The target is the ADP-ribose pyrophosphatase YjhB, a NUDIX family protein from Actinomycetes, possibly just one domain of it: MSSSGGHDGGTEPTEPTGPAAEEPGRVLHRWAVELAAMAQNGLTYSSDRYDIARYERLRSMSAELMGLIGTPDAAEFRAALSAEAGHATPKVDVRGALFHDDRVLLVQEARDRLWTLPGGWADALDSPSDAAEREFAEEAGLRVRARRLAAVHDGSLRNGHAGSPWHTYKLFFLVDRLDDAPPRAGLDGETADVGFFALDDLPELSTPRCTADQLALLLAHHRDPSLPTDFD

Our starting design is a minibinder of 81 residues: SSDERRDQLRQLVMELFQQNGGGSFSEEQIEEILEALLEAIEALQDLAASSSSSGDDSQFDAAAVIADFFDDISAMRNRAR

Backbone model:
């Protein structure tokens, strides 16, 4: 889906009902993810040199498909795929939402200048809540405590293609501040700015990382702690 | 035949682009998609043949991946009706 979130979508969420017509970009992403996963598994487990060459071709074709739907070129995707090893599983992405007067804290990525929730892929031995809290300290300079798990979403389903062949499970936490320190961007060298935004006046979002609909869901959970975790 | 399968895939890829109102892919990009899929299908077919003879442990069934490609295209086409 190429509907970029250039406007506030938090006041009228779109209900998914039955299979929506799939856009070509989503189909290509799914194919690229499948080829990448198969190639990674094959390159991990195969010892036959002819099969290894075939798996390398599949990896190359995944990168070519991603280059047609992503901003980075196929060479960048090929390099990212070549760095992966082991059995292919979805990556775990964690995000934290801090609200102040119903405004959500977002950070601006230095690379593309798009805004999102603090977060990223969990590291080995991270508990999911620890990962979200660490990302807040690194990206926004804030000490926080994860309060609730508001959502677990399939990123390929909800966030569309992310300019990479990775499938993610996205965990969204509500977090609370532990002190009154002001937010500070740039502590990790990868964030350019930080700020609080009203959901009806959002900046340009990095939708592969977090959509306006996901922010609206998080605000609803912030306002009503009795809501059950939303999951796919 | 392989020529017949290539023509079928080309037609399906073109229909997918048209059926979804796809203004985002040029004819050149559609040809790139087709070539990538054909290269992938060829490699998958060779892997399937190698796996049956070598007993290679694979968690992915190459034939199933090919079927997924065609099922996706067919589902998109049927939805457009």
């Amino acid at each position: 889906m190429s509907s970029s979130g250039g406007h506030d979508g938090g006041t009228e969420p779109t209900e998914p009902t039955g299979p929506a017509a799939e856009e070509p970009g989503r189909v290509l992403h799914r194919w690229a993810v499948e080829l990448a996963a198969m190639a990674q598994n094959g390159l991990t487990y195969s010892s036959d040199r002819y099969d290894i060459a075939r798996y390398e071709r599949l990896r190359s074709m995944s990168a070519e498909l991603m280059g047609l739907i992503g901003t980075p070129d196929a060479a960048e995707f090929r390099a990212a795929l070549s760095a992966e090893a082991g059995h292919a599983t979805p990556k775990v992405d964690v995000r934290g939402a801090l609200f102040h007067d119903d405004r959500v804290l977002l950070v601006q990525e230095a690379r593309d200048r798009l805004w999102t929730l603090p977060g990223g892929w969990a590291d080995a031995l991270d508990s999911p809540s620890d990962a979200a809290e660490r990302e807040f300290a690194e990206e926004a300079g804030l000490r926080v405590r994860a309060r609730r798990l508001a959502a677990v979403h399939d990123g390929s389903l909800r966030n569309g293609h992310a300019g990479s062949p990775w499938h993610t499970y996205k965990l969204f936490f509500l977090v609370d501040r532990l002190d009154d320190a002001p937010p500070r961007a740039g502590l990790d060298g990868e964030t350019a700015d930080v700020g609080f935004f009203a959901l009806d006046d959002l900046p340009e979002l990095s939708t592969p990382r977090c959509t306006a609909d996901q922010l609206a869901l998080l605000l609803a959970h912030h306002r009503d702690p009795s809501l059950p975790t939303d999951f796919d | 035949s392989s020529d017949e399968r290539r023509d079928q895939l080309r037609q399906l890829v073109m229909e997918l682009f048209q059926q979804n109102g796809g203004g985002s892919f040029s004819e050149e990009q559609i040809e790139e998609i087709l070539e990538a899929l054909l290269e992938a299908i060829e490699a998958l077919q060779d892997l399937a043949a190698s796996s049956s003879s070598s007993g290679d442990d694979s968690q992915f069934d190459a034939a199933a991946v090919i079927a997924d490609f065609f099922d996706d295209i067919s589902a998109m086409r049927n939805r457009a009706r």

The site is mostly helical. The target offers a hydrophobic surface that includes Leu28, Trp31, Leu35, Met38, Leu58, Met61, Leu65 and Leu68, alongside the charges of Arg30, Glu34, Asp51, Arg54 and Arg57. The binder meets it mainly with its second and third helices.

Everything we will see, structures and binding outcomes alike, is predicted from models of the complex rather than measured. Each variant mutates the best binder so far, which we call the template, and is compared with it.

## Variant 1: Asp46Glu and Leu47Val

We begin in the binder's second helix, with Asp46Glu and Leu47Val. Asp46 forms a salt bridge with the target's Arg54, while Leu47 rests against the target's Asp51, Arg54 and Tyr55.

Predicted binding is far weaker, and the starting design remains the template. The model cannot place this variant reliably, so we have no new contacts to inspect. Glutamate keeps the charge but moves it outward, and valine is shorter than leucine and less comfortable in a helix. Either could spoil a close fit.

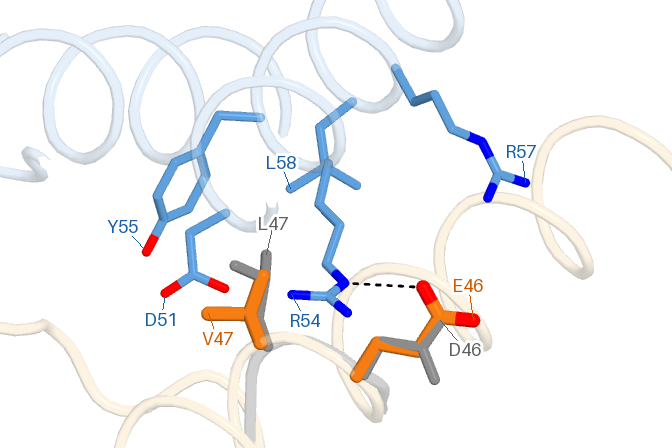
Leu47Val and Asp46Glu near the target's Asp51, Arg54 and Tyr55, with old side chains in gray, new ones in orange and target residues in blue. Throughout, dashed lines are the polar contacts of just the one model drawn; a bond that most other predictions lack is treated as absent in the text.

## Variant 2: Glu32Val and Leu37Phe

Earlier in the same helix, we try Glu32Val and Leu37Phe. Glu32 lies against the target's Leu68, and Leu37 against its Trp31.

This pair is expected to hurt badly. Both new side chains keep the same partners, but binder Ala40 loses target Met61, and binder Asp68 no longer leans on target Glu34. Perhaps the larger ring or the branched valine shifts the helices, though we cannot separate their effects.

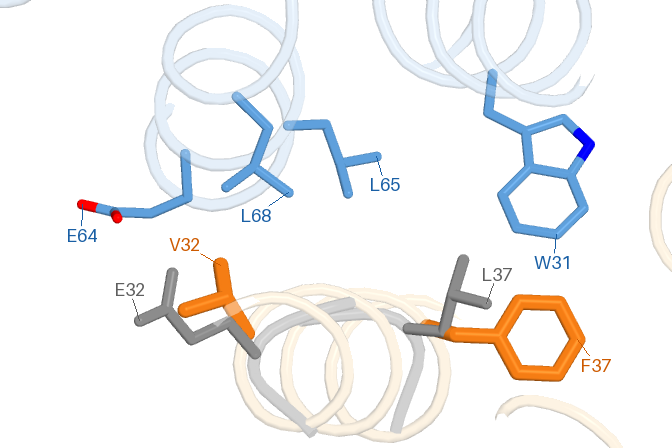
Glu32Val and Leu37Phe with the target's Trp31, Glu64, Leu65 and Leu68.

## Variant 3: Asp68His

Now consider Asp68His, in the binder's third helix. Asp68 sits against the target's Glu34, putting two negative charges close together.

The variant is superior by the score and becomes the template. His68 stays in contact with Glu34 and forms a hydrogen bond to it. With only one mutation, the credit is clear, and the likely reason is that a repulsion has given way to a favorable polar interaction.

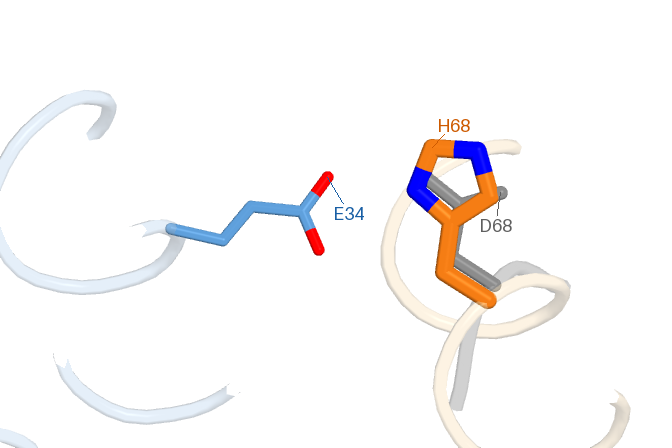
Asp68His beside the target's Glu34.

## Variant 4: Phe60Trp and Arg79Phe

Phe60Trp and Arg79Phe change opposite ends of the third helix. In the template, Phe60 touches the target's Met38, and Arg79 touches its Ala20.

The combination is predicted to be very damaging, and the template stands. Trp60 keeps Met38 and also reaches target Tyr55, while Phe79 only grazes Ala20. Elsewhere, binder Gln29 loses target Leu68, and binder Val65 and His68 lose their packing against target Glu34. One new contact may have come at the cost of how the whole binder sits, although either mutation could be responsible.

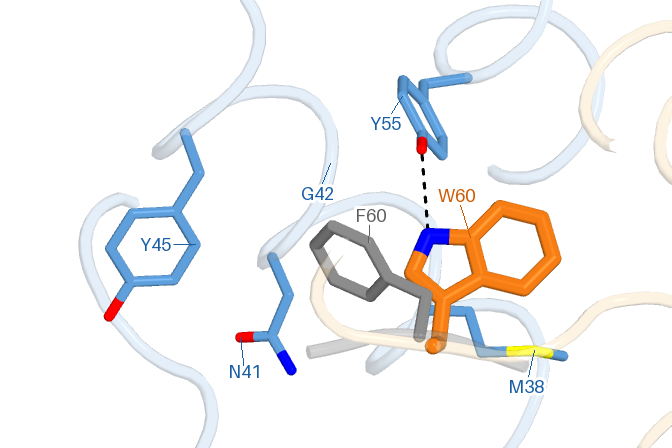
Phe60Trp near the target's Met38, Tyr45 and Tyr55.

## Variant 5: Glu39Ala

Glu39Ala shortens a side chain in the second helix. Glu39 makes a salt bridge with the target's Arg57 and lies against its Met61.

The mutation is predicted to be tolerated, with no real gain, so we keep the template. Ala39 still touches Met61, but the salt bridge is gone. That bridge apparently adds little, as is common for charge pairs exposed to water.

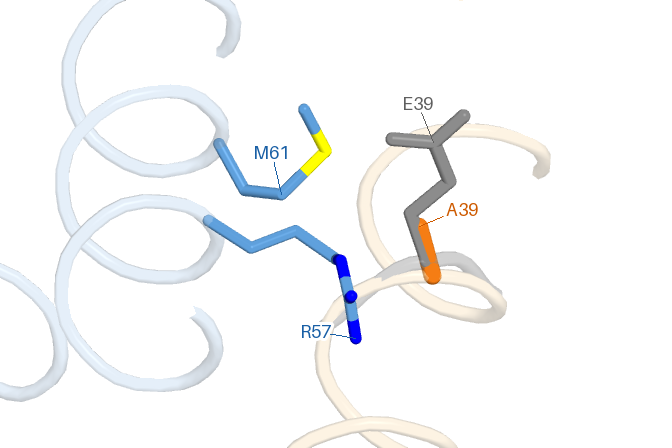
Glu39Ala with the target's Arg57 and Met61.

## Variant 6: Phe60Glu and Phe69Ile

Here two rings in the third helix are replaced, through Phe60Glu and Phe69Ile. Phe60 contacts the target's Met38, and Phe69 contacts its Trp31 and Leu35.

Predicted binding is stronger, and this becomes our template, carrying His68, Glu60 and Ile69. Glu60 has no consistent partner on the target, Ile69 keeps only Trp31, and binder Ala43 gains a contact with target Arg57. The mutated positions touch less than before, so their contacts do not explain the gain. Removing bulk may let the helices settle better, but neither mutation can claim the credit alone.

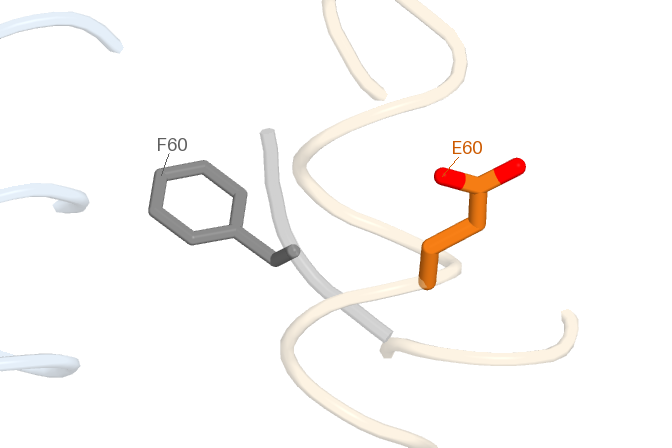
Phe60Glu, with the old binder laid onto the new pose and no target residue close enough to draw.

## Variant 7: Gln29Arg and Arg79Leu

Next come Gln29Arg, in the second helix, and Arg79Leu, in the third. Gln29 rests on the target's Leu68, and Arg79 now lies against its Pro19.

By the score, this variant is inferior. Arg29 keeps Leu68 and adds a hydrogen bond to its backbone, while Leu79 contacts target Ala20. However, the binder's Phe17, Phe25 and Ala36 lose the target's Trp31, Leu28 and Met61, respectively. The lost hydrophobic packing plausibly outweighs the new hydrogen bond.

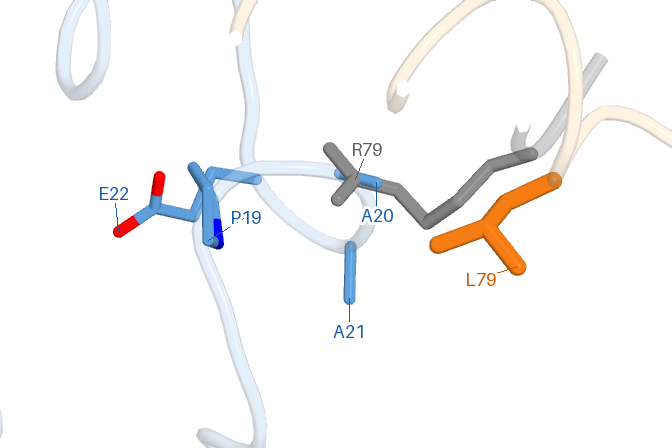
Arg79Leu beside the target's Pro19, Ala20, Ala21 and Glu22.

## Variant 8: Asp57Phe and Ala75Pro

Asp57Phe and Ala75Pro both fall in the binder's third helix. Neither original residue makes a lasting contact with the target.

Together they are expected to hurt a great deal. The new residues find no partners either, yet the binder's Ala36, Ala43 and Asp72 lose the target's Met61, Arg57 and Val27, respectively. The effect looks indirect. Proline disrupts a helix's backbone hydrogen bonds, making it the natural suspect, but an exposed phenylalanine could also contribute.

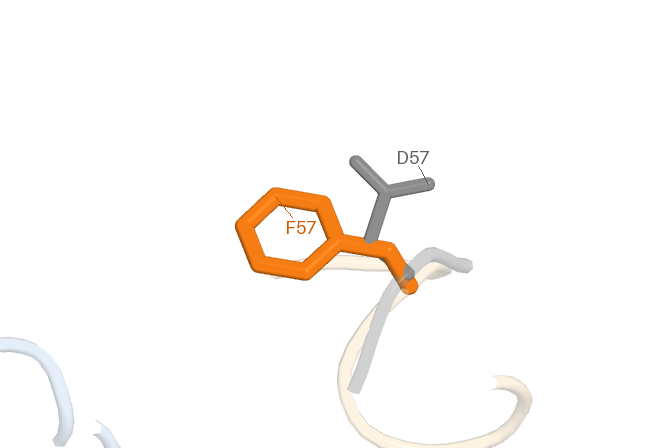
Asp57Phe, with no target residue near enough to be drawn.

## Variant 9: Asp61Ala

Asp61Ala removes a charge from the third helix, where Asp61 just brushes the target's Met38.

Predicted binding is essentially unchanged, and the template stays. Ala61 makes the same faint contact, which suggests that this position is too peripheral for the swap to matter.

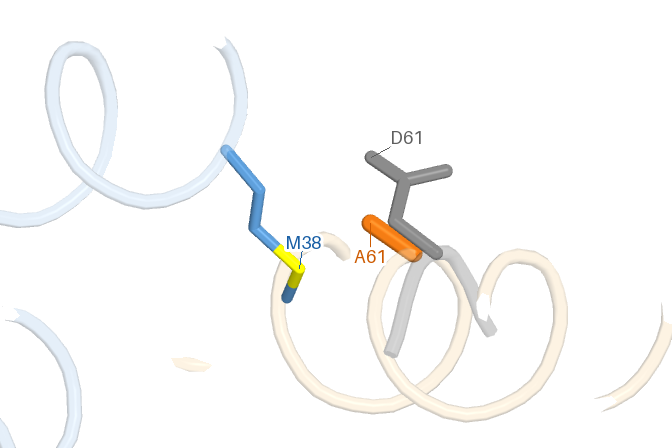
Asp61Ala next to the target's Met38.

## Variant 10: Leu16Met

We move to the first helix for Leu16Met. Leu16 has only a glancing contact with the target's Pro24.

The variant is about level with the template by the score, and we do not adopt it. Met16 reaches the target's Pro24, Val27 and Trp31, but its binder neighbor Phe17 loses Trp31. The flexible methionine seems to trade one contact for others without a net benefit.

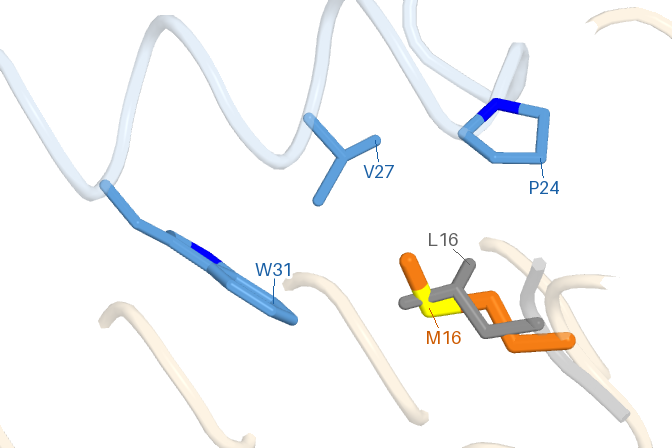
Leu16Met with the target's Pro24, Val27 and Trp31.

## Variant 11: Leu16Arg and Leu44Thr

Now we combine Leu16Arg with Leu44Thr. Leu16 grazes the target's Pro24, whereas Leu44, in the second helix, nestles against its Met38 and Leu58.

The pair is predicted to be severely damaging, and no dependable arrangement of the complex emerges. Threonine is probably too short and polar to stand in for leucine between those hydrophobic partners. Arginine also brings a charge near a nonpolar patch, so both mutations remain suspects.

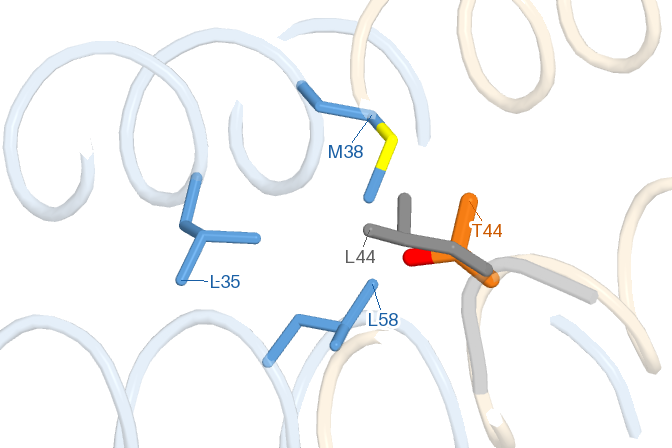
Leu44Thr with the target's Leu35, Met38 and Leu58.

## Variant 12: Phe25Glu and Glu39Leu

This variant pairs Phe25Glu with Glu39Leu. Phe25, in the loop between the binder's first two helices, lies against the target's Leu28 and Ile69. In the current template, Glu39 touches only the target's Met61.

Predicted binding is much weaker, and the binder's placement is too uncertain to read contacts from. Since position 39 accepted alanine earlier, suspicion falls on Glu25, which would put a carboxylate against hydrophobic side chains.

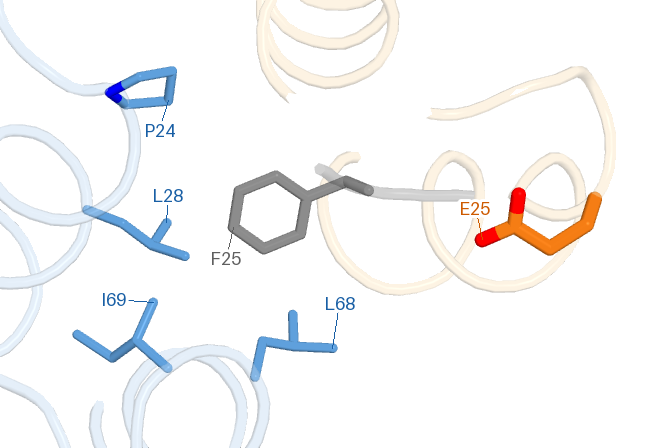
Phe25Glu near the target's Pro24, Leu28, Leu68 and Ile69, with the variant laid onto the earlier design's pose.

## Variant 13: Ala43Thr and Ser54Asp

Take Ala43Thr and Ser54Asp. Ala43, in the second helix, contacts the target's Arg54, Arg57 and Leu58. Ser54, in the following loop, skims the target's Tyr45.

The mutations are expected neither to help nor to hurt, so the template holds. Thr43 keeps the same partners, and Asp54 forms hydrogen bonds with the target's Ser46, Ser47 and the backbone of Asp48. Binder Leu47 gains target Leu58, while binder Ala36 loses target Met61. The new hydrogen bonds may do little more than replace bonds to water.

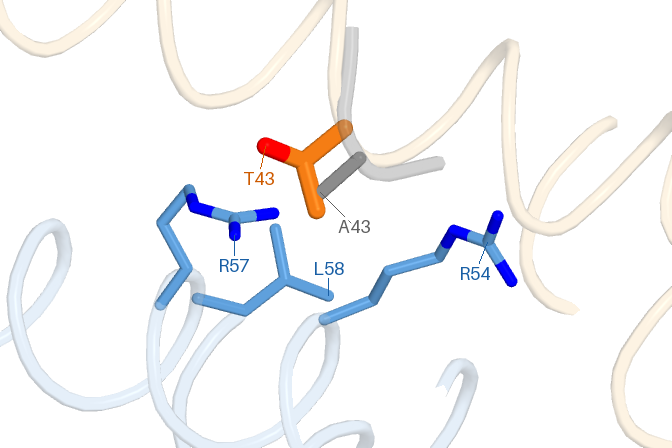
Ala43Thr among the target's Arg54, Arg57 and Leu58.

## Variant 14: Phe25Leu

We return to the binder's first loop with Phe25Leu alone. Phe25 contacts the target's Leu28 and Ile69.

This variant is inferior by the score. Leu25 keeps no stable hold on the target, and binder Phe17 loses target Trp31 as well. Hydrophobicity alone is apparently not enough here, and the position probably needs the reach and breadth of the ring.

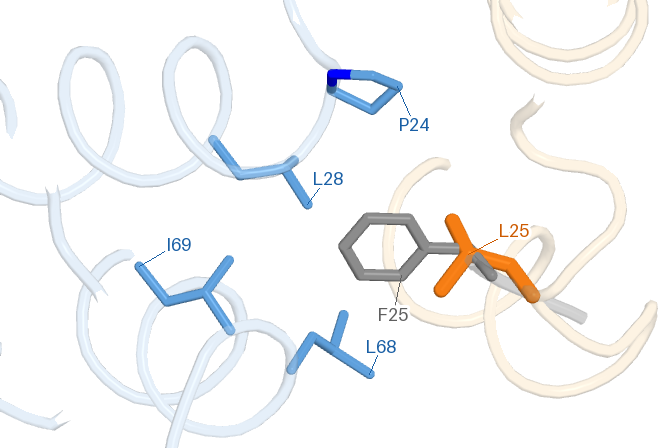
Phe25Leu near the target's Pro24, Leu28, Leu68 and Ile69.

## Variant 15: Glu39Leu

Here is Glu39Leu by itself, replacing the second-helix glutamate that rests on the target's Met61.

It is predicted to be tolerated, without improving on the template. Leu39 keeps Met61, while binder Asp72 loses target Val27. With alanine and leucine both accepted, position 39 looks permissive, which points more firmly to Phe25Glu as the trouble in variant 12.

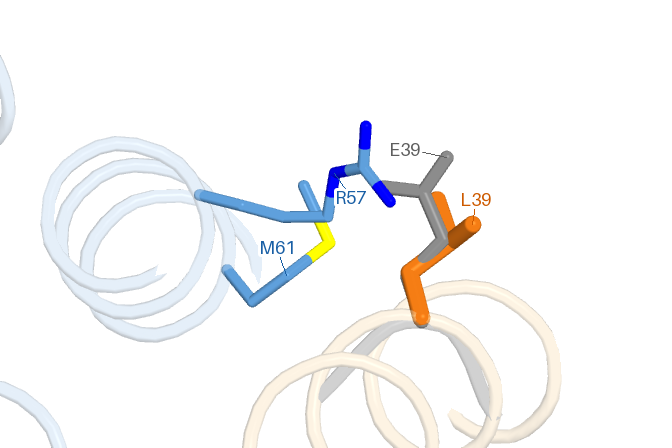
Glu39Leu with the target's Arg57 and Met61.

## The best design and what the target favors

The best design is variant 6, which carries Phe60Glu, Asp68His and Phe69Ile: SSDERRDQLRQLVMELFQQNGGGSFSEEQIEEILEALLEAIEALQDLAASSSSSGDDSQEDAAAVIAHIFDDISAMRNRAR

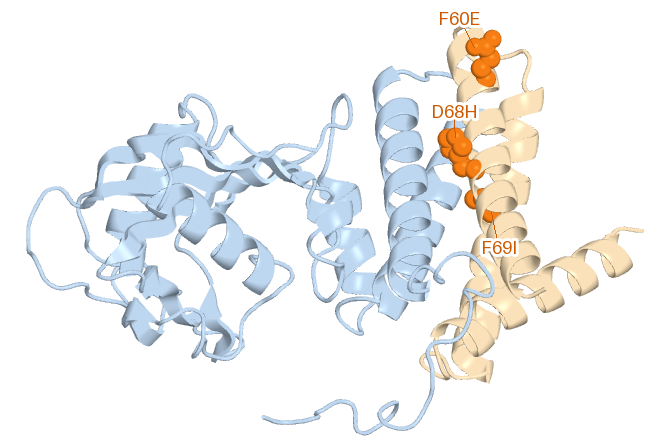
The whole final complex, with the target in pale blue, the binder in pale orange and the side chains that differ from the start as orange spheres.

This design is superior to the start by the score, and its interface is modeled with confidence.

The predictions favor a well-fitted hydrophobic center. The binder's Phe17, Leu37, Ile69 and Ile73 gather around the target's Trp31. Binder Leu44 meets target Met38 and Leu58, and the small binder residues Ala36 and Ala40 lie against target Met61. At binder position 25, phenylalanine is preferred for covering the target's Leu28 and Ile69.

Around that center, the predictions favor complementary polar groups, most clearly histidine instead of aspartate at binder position 68, facing the target's Glu34. The best design also pairs its Asp46 with target Arg54, beside binder Leu47, and its Asp72 with target Arg30, though these were never tested singly. Binder positions 39 and 61 allow some freedom, and position 60 needs no ring, at least alongside Ile69.

What the predictions discourage is shrinking Phe25 and, judging from paired mutations, putting polar residues in place of Phe25 or Leu44, adding bulk at positions 37 or 60, or placing proline in the third helix. A new contact is not enough to justify a mutation, especially when existing hydrophobic packing is lost elsewhere.